The target was a DUF3788 domain-containing protein from Spirochaetia.

Target sequence: MQWHEAFGEKHQPSWQDIRTYVGKGVVLWDELNSYLSTLCGKEGDLSYSSCAAQPGWNVKYRKGGKSLCTLYPMQEFFITLVVIGIKEESSVFHLIAEGALNEYVIGLFTHARPMAIGRWLMIEVRDGTILRDVQTLVALRLQAGGR

Starting nanobody (numbered sequentially, like the target): QVQLQESGGGLVMTGGSLRLSCAVSGRTLEPLSMAWFRQAPGKEREFVSGMRLIDGKTYSADSVKDRFTISRDKTKNTVYLQMNSLKPEDTAVYYCAASLVYLGPPIRREESYSYWGQGTQVTVSS

Predicted starting complex, target first:
Amino acid sequence: MQWHEAFGEKHQPSWQDIRTYVGKGVVLWDELNSYLSTLCGKEGDLSYSSCAAQPGWNVKYRKGGKSLCTLYPMQEFFITLVVIGIKEESSVFHLIAEGALNEYVIGLFTHARPMAIGRWLMIEVRDGTILRDVQTLVALRLQAGGR
Amino acid sequence: QVQLQESGGGLVMTGGSLRLSCAVSGRTLEPLSMAWFRQAPGKEREFVSGMRLIDGKTYSADSVKDRFTISRDKTKNTVYLQMNSLKPEDTAVYYCAASLVYLGPPIRREESYSYWGQGTQVTVSS
């Protein structure tokens, strides 16, 4: 059953319902949410999306009026959306040149079209090495937003 | 491109204190993780203490966690290791290490760090 079919707009899931659906991805899910809530000083906001591309309840993290990322529960894993804007772009190129990012994440960045607000990276988080890249990219967004 | 320079080593009596410094320079991108490692004669290099620079969270090996404190001076681009209640078994070359990426549990692993200083000798006499 897809996520948005299990929990419609009028049936908000609990945090445990999300963890149950994410299944074997739960250790990485808990680790990322702990990291993000520490950075933001609060838990993520549950929000329902009717967008056909990614419908259902997602978890949003914002700091200082800036979106850091959005988490999409999936069956046995999750997706993290990170937007890489003009302020973060040169830092990502530097990480690539240093060999510091996984090829999967490099591919997402390289093939993403630069939009007005940046590149939209829909990162499938299935292991700890990809989780580390997500945490790095979020840190870059936070640093670029902080003066 | 990250360059690390340790200082502050030397000879100290058992029970004494030292503060090691690691100056960070030559960078186009700030490190996200930094750590201290040490290597005693005839032994493998081992983790001492580490810090995630974005959130300031620190980690220490069990053998030193109540005696050594890692800290950072954001204005000077310098990371410190305050070493108190020193013992002869703390005698080693101490290395500063840096990574451009966020490190979770691998913050304790030397393989996670791409940049290393040349090391500073700490000798604790009885």

All structures and outcomes below are model predictions, plausible but not verified by measurement.

The first design, Leu29→Thr in CDR1, was computed to be unfavorable. Leu29 had packed against target Ser91, whereas the variant could not be placed on the target with confidence. The shorter, more polar threonine probably covered this helical surface less well.

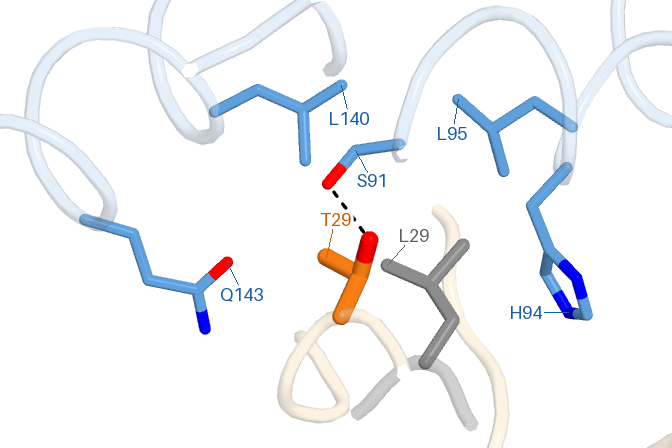
Leu29→Thr near target Ser91, His94 and Leu95, with the old side chain gray, the new one orange and target residues blue. These views use one predicted model apiece and draw its polar contacts as dashes; some don't hold up in repeat predictions, and the text doesn't count them.

With Leu103→Asp in CDR3, the modelled interaction became much weaker. Leu103 had only grazed target Arg132, and although aspartate could in principle pair with arginine, no reliable complex emerged. So slight a contact did not explain the loss.

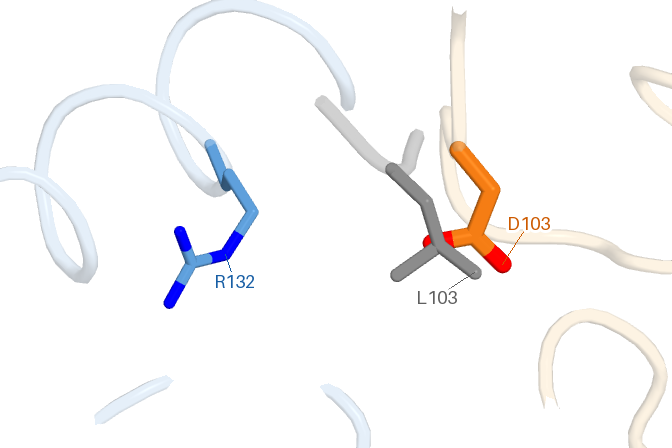
Leu103→Asp beside target Arg132.

Leu32→Gln in CDR1 was expected to help, and this design became the reference. Leucine had packed against target Thr136 and Ala139. Glutamine kept the Thr136 packing and hydrogen-bonded to that residue's backbone, which apparently outweighed the lost Ala139 contact.

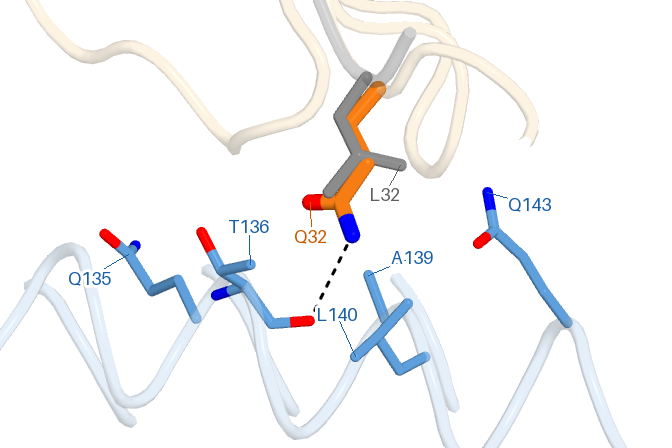
Leu32→Gln near target Thr136 and Ala139.

Ile54→Phe + Val101→Ile was computed to be strongly unfavorable. In CDR2, Ile54 had rested on a hydrophobic patch of target Tyr35, Leu39, Ala139 and Leu142, while Val101 in CDR3 had met target Ala100 and Thr136. The variant's position was uncertain, and either larger side chain may have fitted poorly.

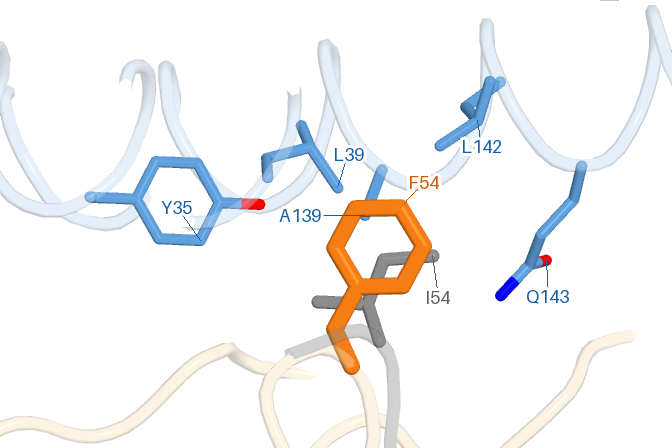
Ile54→Phe among target Tyr35, Leu39, Ala139 and Leu142.

The modelled interaction also weakened sharply with Glu30→Arg + Asp55→Met + Leu100→Ile. Glu30 (CDR1) had formed a salt bridge with target Arg147, Asp55 (CDR2) had brushed target Tyr35, Thr38 and Leu39, and Leu100 (CDR3) had packed against target Leu95 and Glu98. No dependable arrangement was found, possibly because of charge repulsion at position 30 or altered branching at 100.

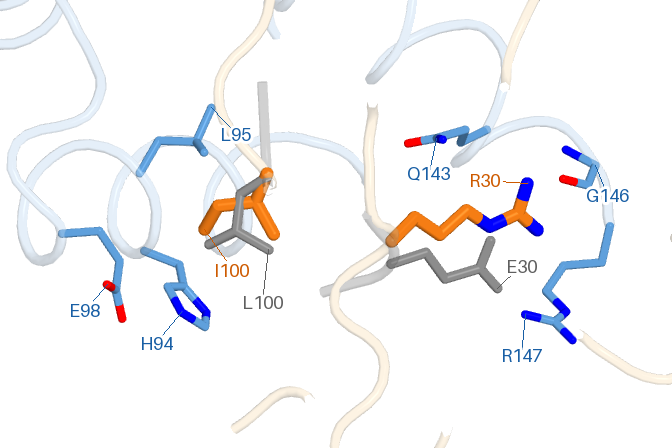
Glu30→Arg and Leu100→Ile, overlaid on the reference pose near target Arg147, Leu95 and Glu98.

Leu29→Ser was expected to hurt. In the reference, leucine lay against target Ser91, His94 and Leu95, but serine only skimmed Ser91 and His94. As with threonine, this suggested a need for a larger nonpolar side chain.

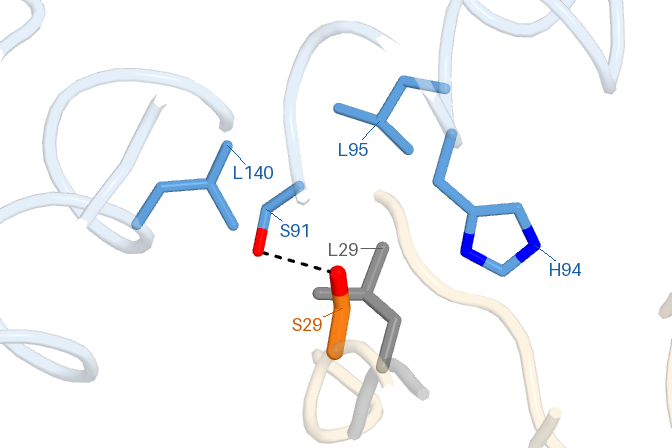
Leu29→Ser near target Ser91, His94 and Leu95.

Thr28→Ser + Leu100→Arg + Tyr102→Arg was computed to be highly unfavorable. Thr28 (CDR1) had packed on target His94, and Leu100 on Leu95 and Glu98. Tyr102 (CDR3) had contacted target Tyr35, Arg132 and Gln135, with a backbone hydrogen bond to Thr136. The complex became poorly defined, perhaps because positive charges replaced packing residues.

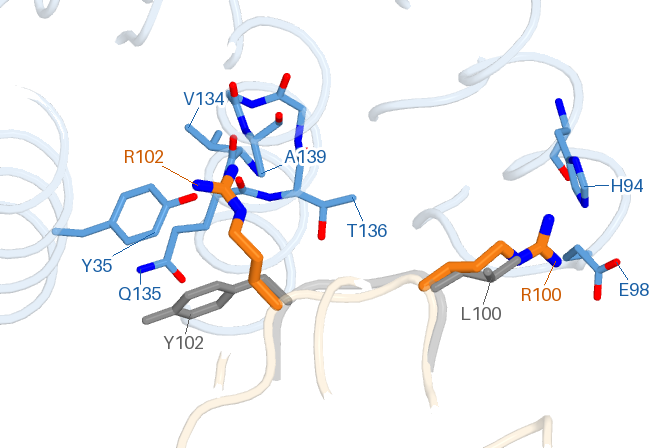
Leu100→Arg and Tyr102→Arg, overlaid on the reference pose near target Glu98, Tyr35 and Gln135.

Glu30→Val + Asp55→Tyr + Gly104→Asp made the modelled interaction far weaker, with no trustworthy placement. Valine could not keep the salt bridge to target Arg147, tyrosine added bulk beside target Tyr35, Thr38 and Leu39, and aspartate replaced a flexible CDR3 glycine at the edge of target Arg132. Their effects could not be separated.

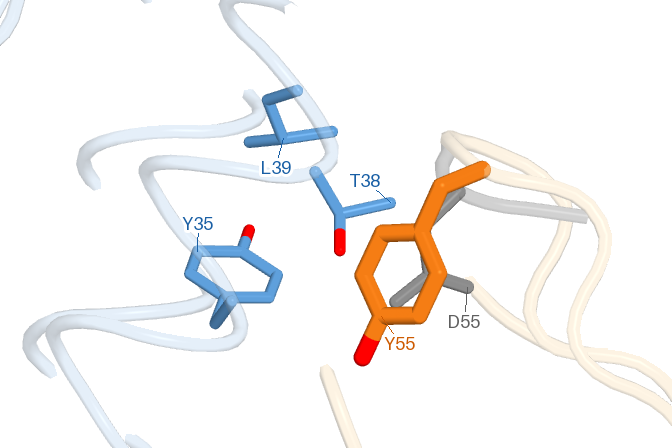
Asp55→Tyr, overlaid on the reference pose beside target Tyr35, Thr38 and Leu39.

On its own, Val101→Phe was expected to hurt considerably. Valine had sat against target Ala100 and Thr136, and the variant had no well-defined binding mode. A broad, rigid ring may not have suited that space.

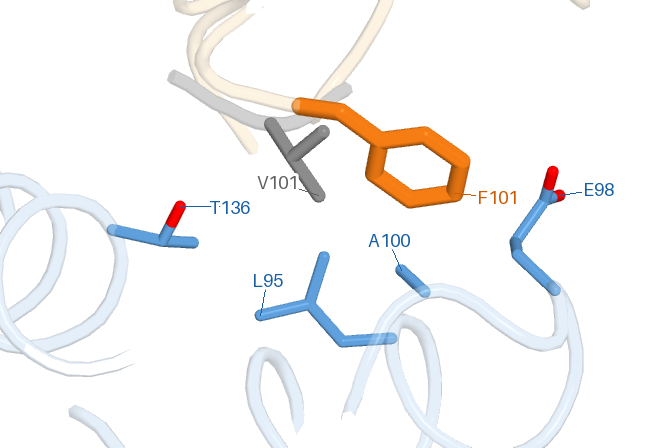
Val101→Phe near target Ala100 and Thr136.

Thr28→His + Val101→Arg + Pro106→Glu was computed to be strongly favorable and became the reference. Arg101 gave up valine's contact with target Thr136 but still packed on target Ala100, hydrogen-bonded to its backbone and formed a salt bridge with Asp133. In CDR3, where Pro106 had made no lasting contact, glutamate packed and paired with target Arg132. His28 lost threonine's contact with target His94, and Tyr102 no longer packed on Arg132. Complementing the adjacent target charges plausibly drove the gain, although no edit was isolated.

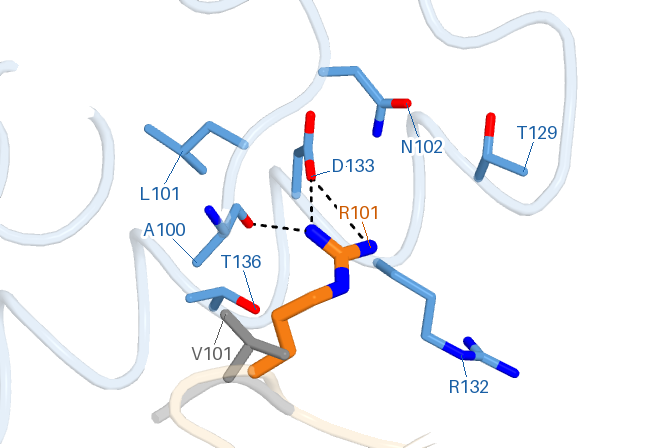
Val101→Arg near target Ala100, Thr129 and Asp133.

With Glu30→Leu + Asp55→His, the modelled interaction grew stronger, and the reference advanced again. Glu30 had by then only grazed target Arg147, and leucine made no persistent contact. Asp55 had just reached target Leu39, whereas histidine packed against Tyr35, Thr38 and Leu39. Elsewhere, binder His28 and Lys57 gained hydrogen bonds to target His94 and Thr38, respectively, and Ile54 packed on target Gln143. The compact ring may have filled its site better, though either edit could have contributed.

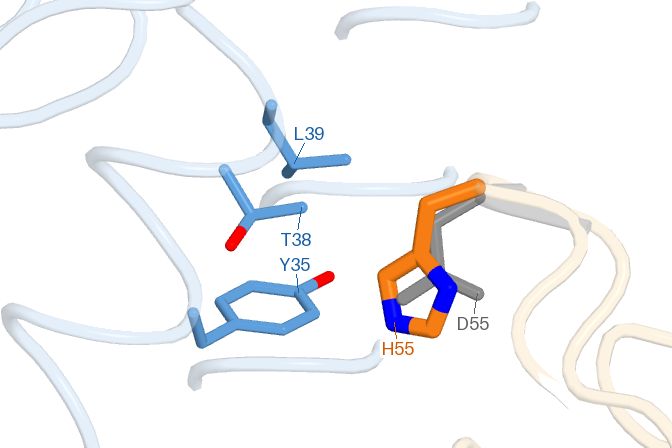
Asp55→His beside target Tyr35, Thr38 and Leu39.

Tyr102→Gln + Leu103→Ile was computed to be unfavorable. Gln102 retained tyrosine's contacts and added packing on target Thr136 and Ala139, while position 103 still only brushed target Arg132. Binder Arg52 gained contacts with target Tyr35 and Gln135 but approached the like-charged Arg132. That repulsion may have mattered, as may the loss of binder Ile54, Lys57 and Glu106 interactions with target Leu39 (packing), Thr38 (hydrogen bond) and Arg132 (packing), respectively.

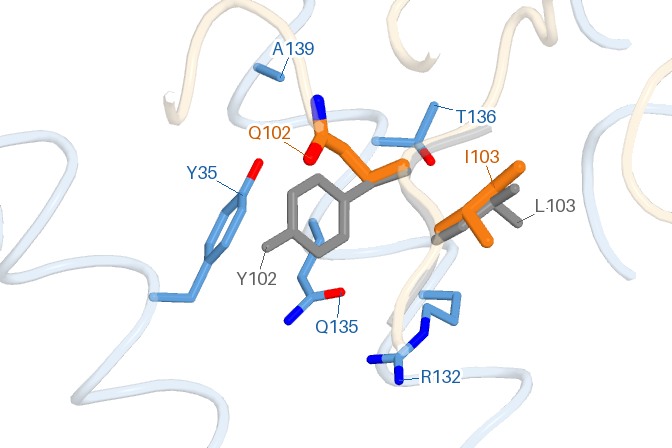
Tyr102→Gln and Leu103→Ile near target Tyr35, Arg132 and Gln135.

Leu29→Gln + Lys57→Tyr + Leu100→Lys was expected to hurt badly. It replaced both leucines packing on target Leu95 with polar residues and removed the CDR2 lysine bonded to target Thr38. The variant could not be positioned reliably, consistent with a need for hydrophobic cover over Leu95.

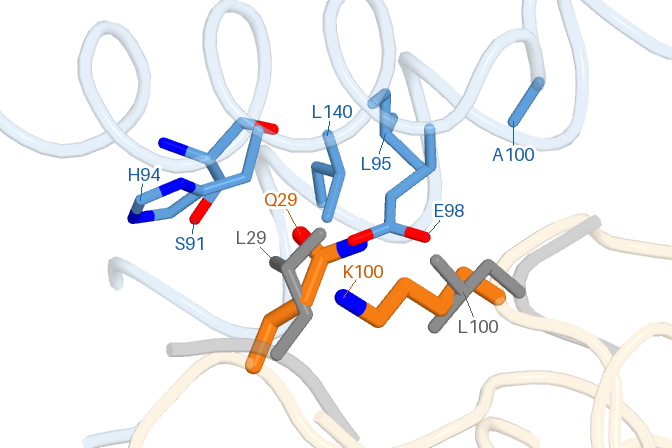
Leu29→Gln and Leu100→Lys around target His94, Leu95 and Glu98.

The modelled interaction was much weaker for Gln32→Tyr + Gly104→Glu, whose placement was uncertain. The edits removed the amide bonded to the backbone of target Thr136 and the glycine bordering target Arg132. Crowding at either position was a possible cause.

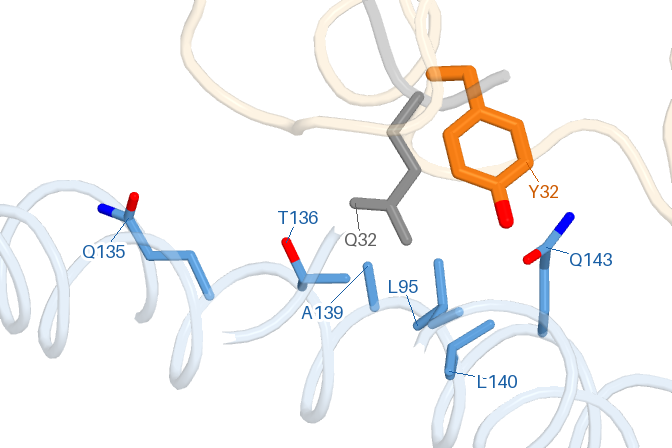
Gln32→Tyr near target Thr136 and Ala139.

Leu29→Ala was computed to be very unfavorable. Leucine's packing on target Ser91, His94 and Leu95 shrank to a faint contact with His94. Binder His28 and Lys57 also lost their hydrogen bonds, and His55 its packing on target Thr38, suggesting that Leu29 helped seat the wider interface.

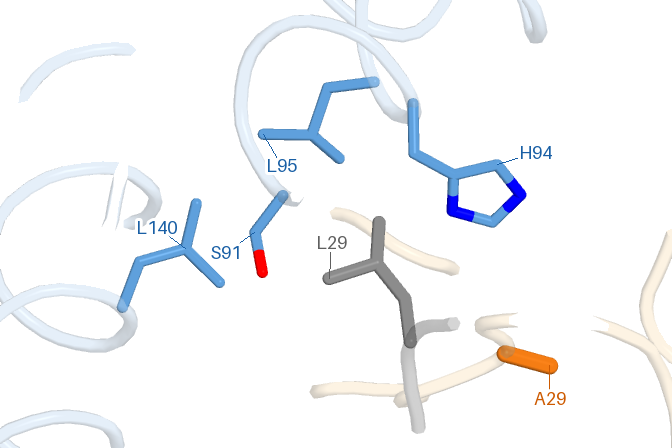
Leu29→Ala near target Ser91, His94 and Leu95.

Leu100→Ile + Arg101→Gln + Leu103→Trp was expected to hurt severely, and gave no credible complex. Neutral glutamine could not retain the salt bridge to target Asp133. Reshaping the side chain on target Leu95 and Glu98, or adding a large ring near target Arg132, may also have contributed.

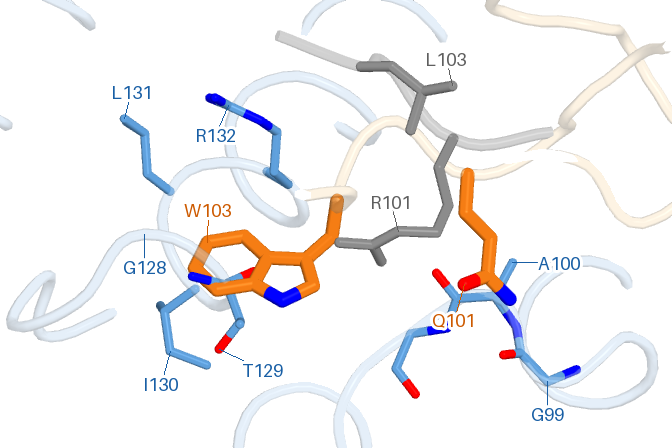
Arg101→Gln and Leu103→Trp, overlaid on the reference pose near target Ala100, Thr129 and Arg132.

Arg52→Gln in CDR2 strengthened the modelled interaction and was retained. Neither residue touched the target consistently, and binder Lys57 lost its hydrogen bond to target Thr38, so the contacts did not account for the gain.

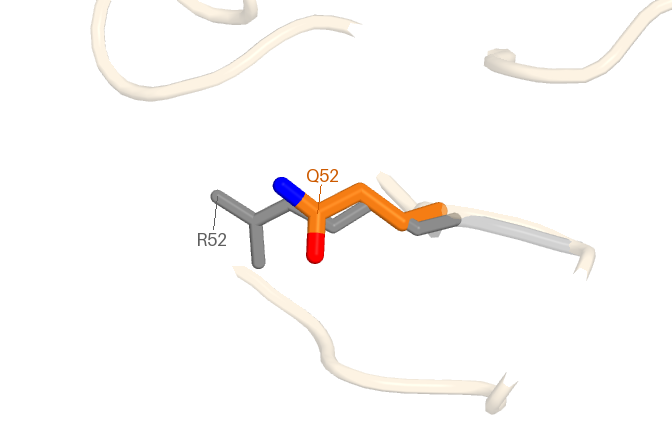
Arg52→Gln, with no target residue close enough to be drawn.

This design was the best overall and was computed to be far more favorable than the start, with a confidently predicted interface. It carried Thr28→His + Glu30→Leu + Leu32→Gln + Arg52→Gln + Asp55→His + Val101→Arg + Pro106→Glu.

Final nanobody: QVQLQESGGGLVMTGGSLRLSCAVSGRHLLPQSMAWFRQAPGKEREFVSGMQLIHGKTYSADSVKDRFTISRDKTKNTVYLQMNSLKPEDTAVYYCAASLRYLGPEIRREESYSYWGQGTQVTVSS

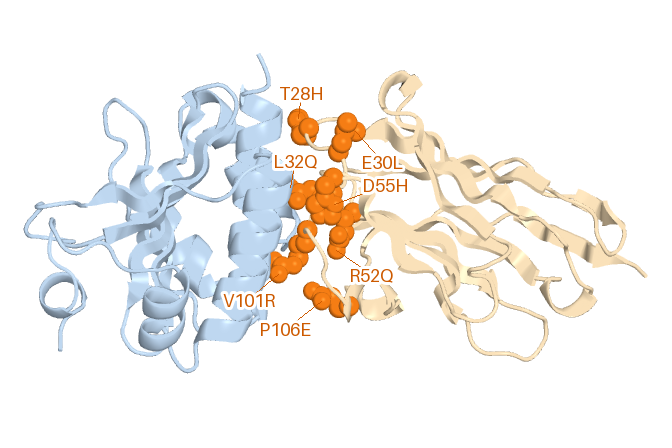
The final complex, with the target pale blue, the binder pale orange and side chains differing from the start as orange spheres.

Overall, the predictions favored hydrophobic packing on this target's helices, supported by well-placed polar groups. Binder Leu29 and Leu100 covered the surface around target Leu95, flanked by hydrogen bonds from binder His28 to His94 and from binder Tyr115 to Glu98. Binder Ile54, His55 and Tyr102 supplied aliphatic and ring packing around target Tyr35, Leu39 and Leu142. The favored polar residues were glutamine at 32 for the backbone of target Thr136, arginine at 101 for target Asp133 and the backbones of Ala100 and Thr129, and glutamate at 106 for target Arg132. Glutamine was also preferred to arginine at 52.

The clearest things to avoid in the binder were small or polar residues at 29, phenylalanine at 101 and aspartate at 103. Replacing Leu100 or Tyr102, adding large aromatics at 32, 54 or 55, and placing acids at 104 were also disfavored, but only in combined edits, so their individual costs remained uncertain.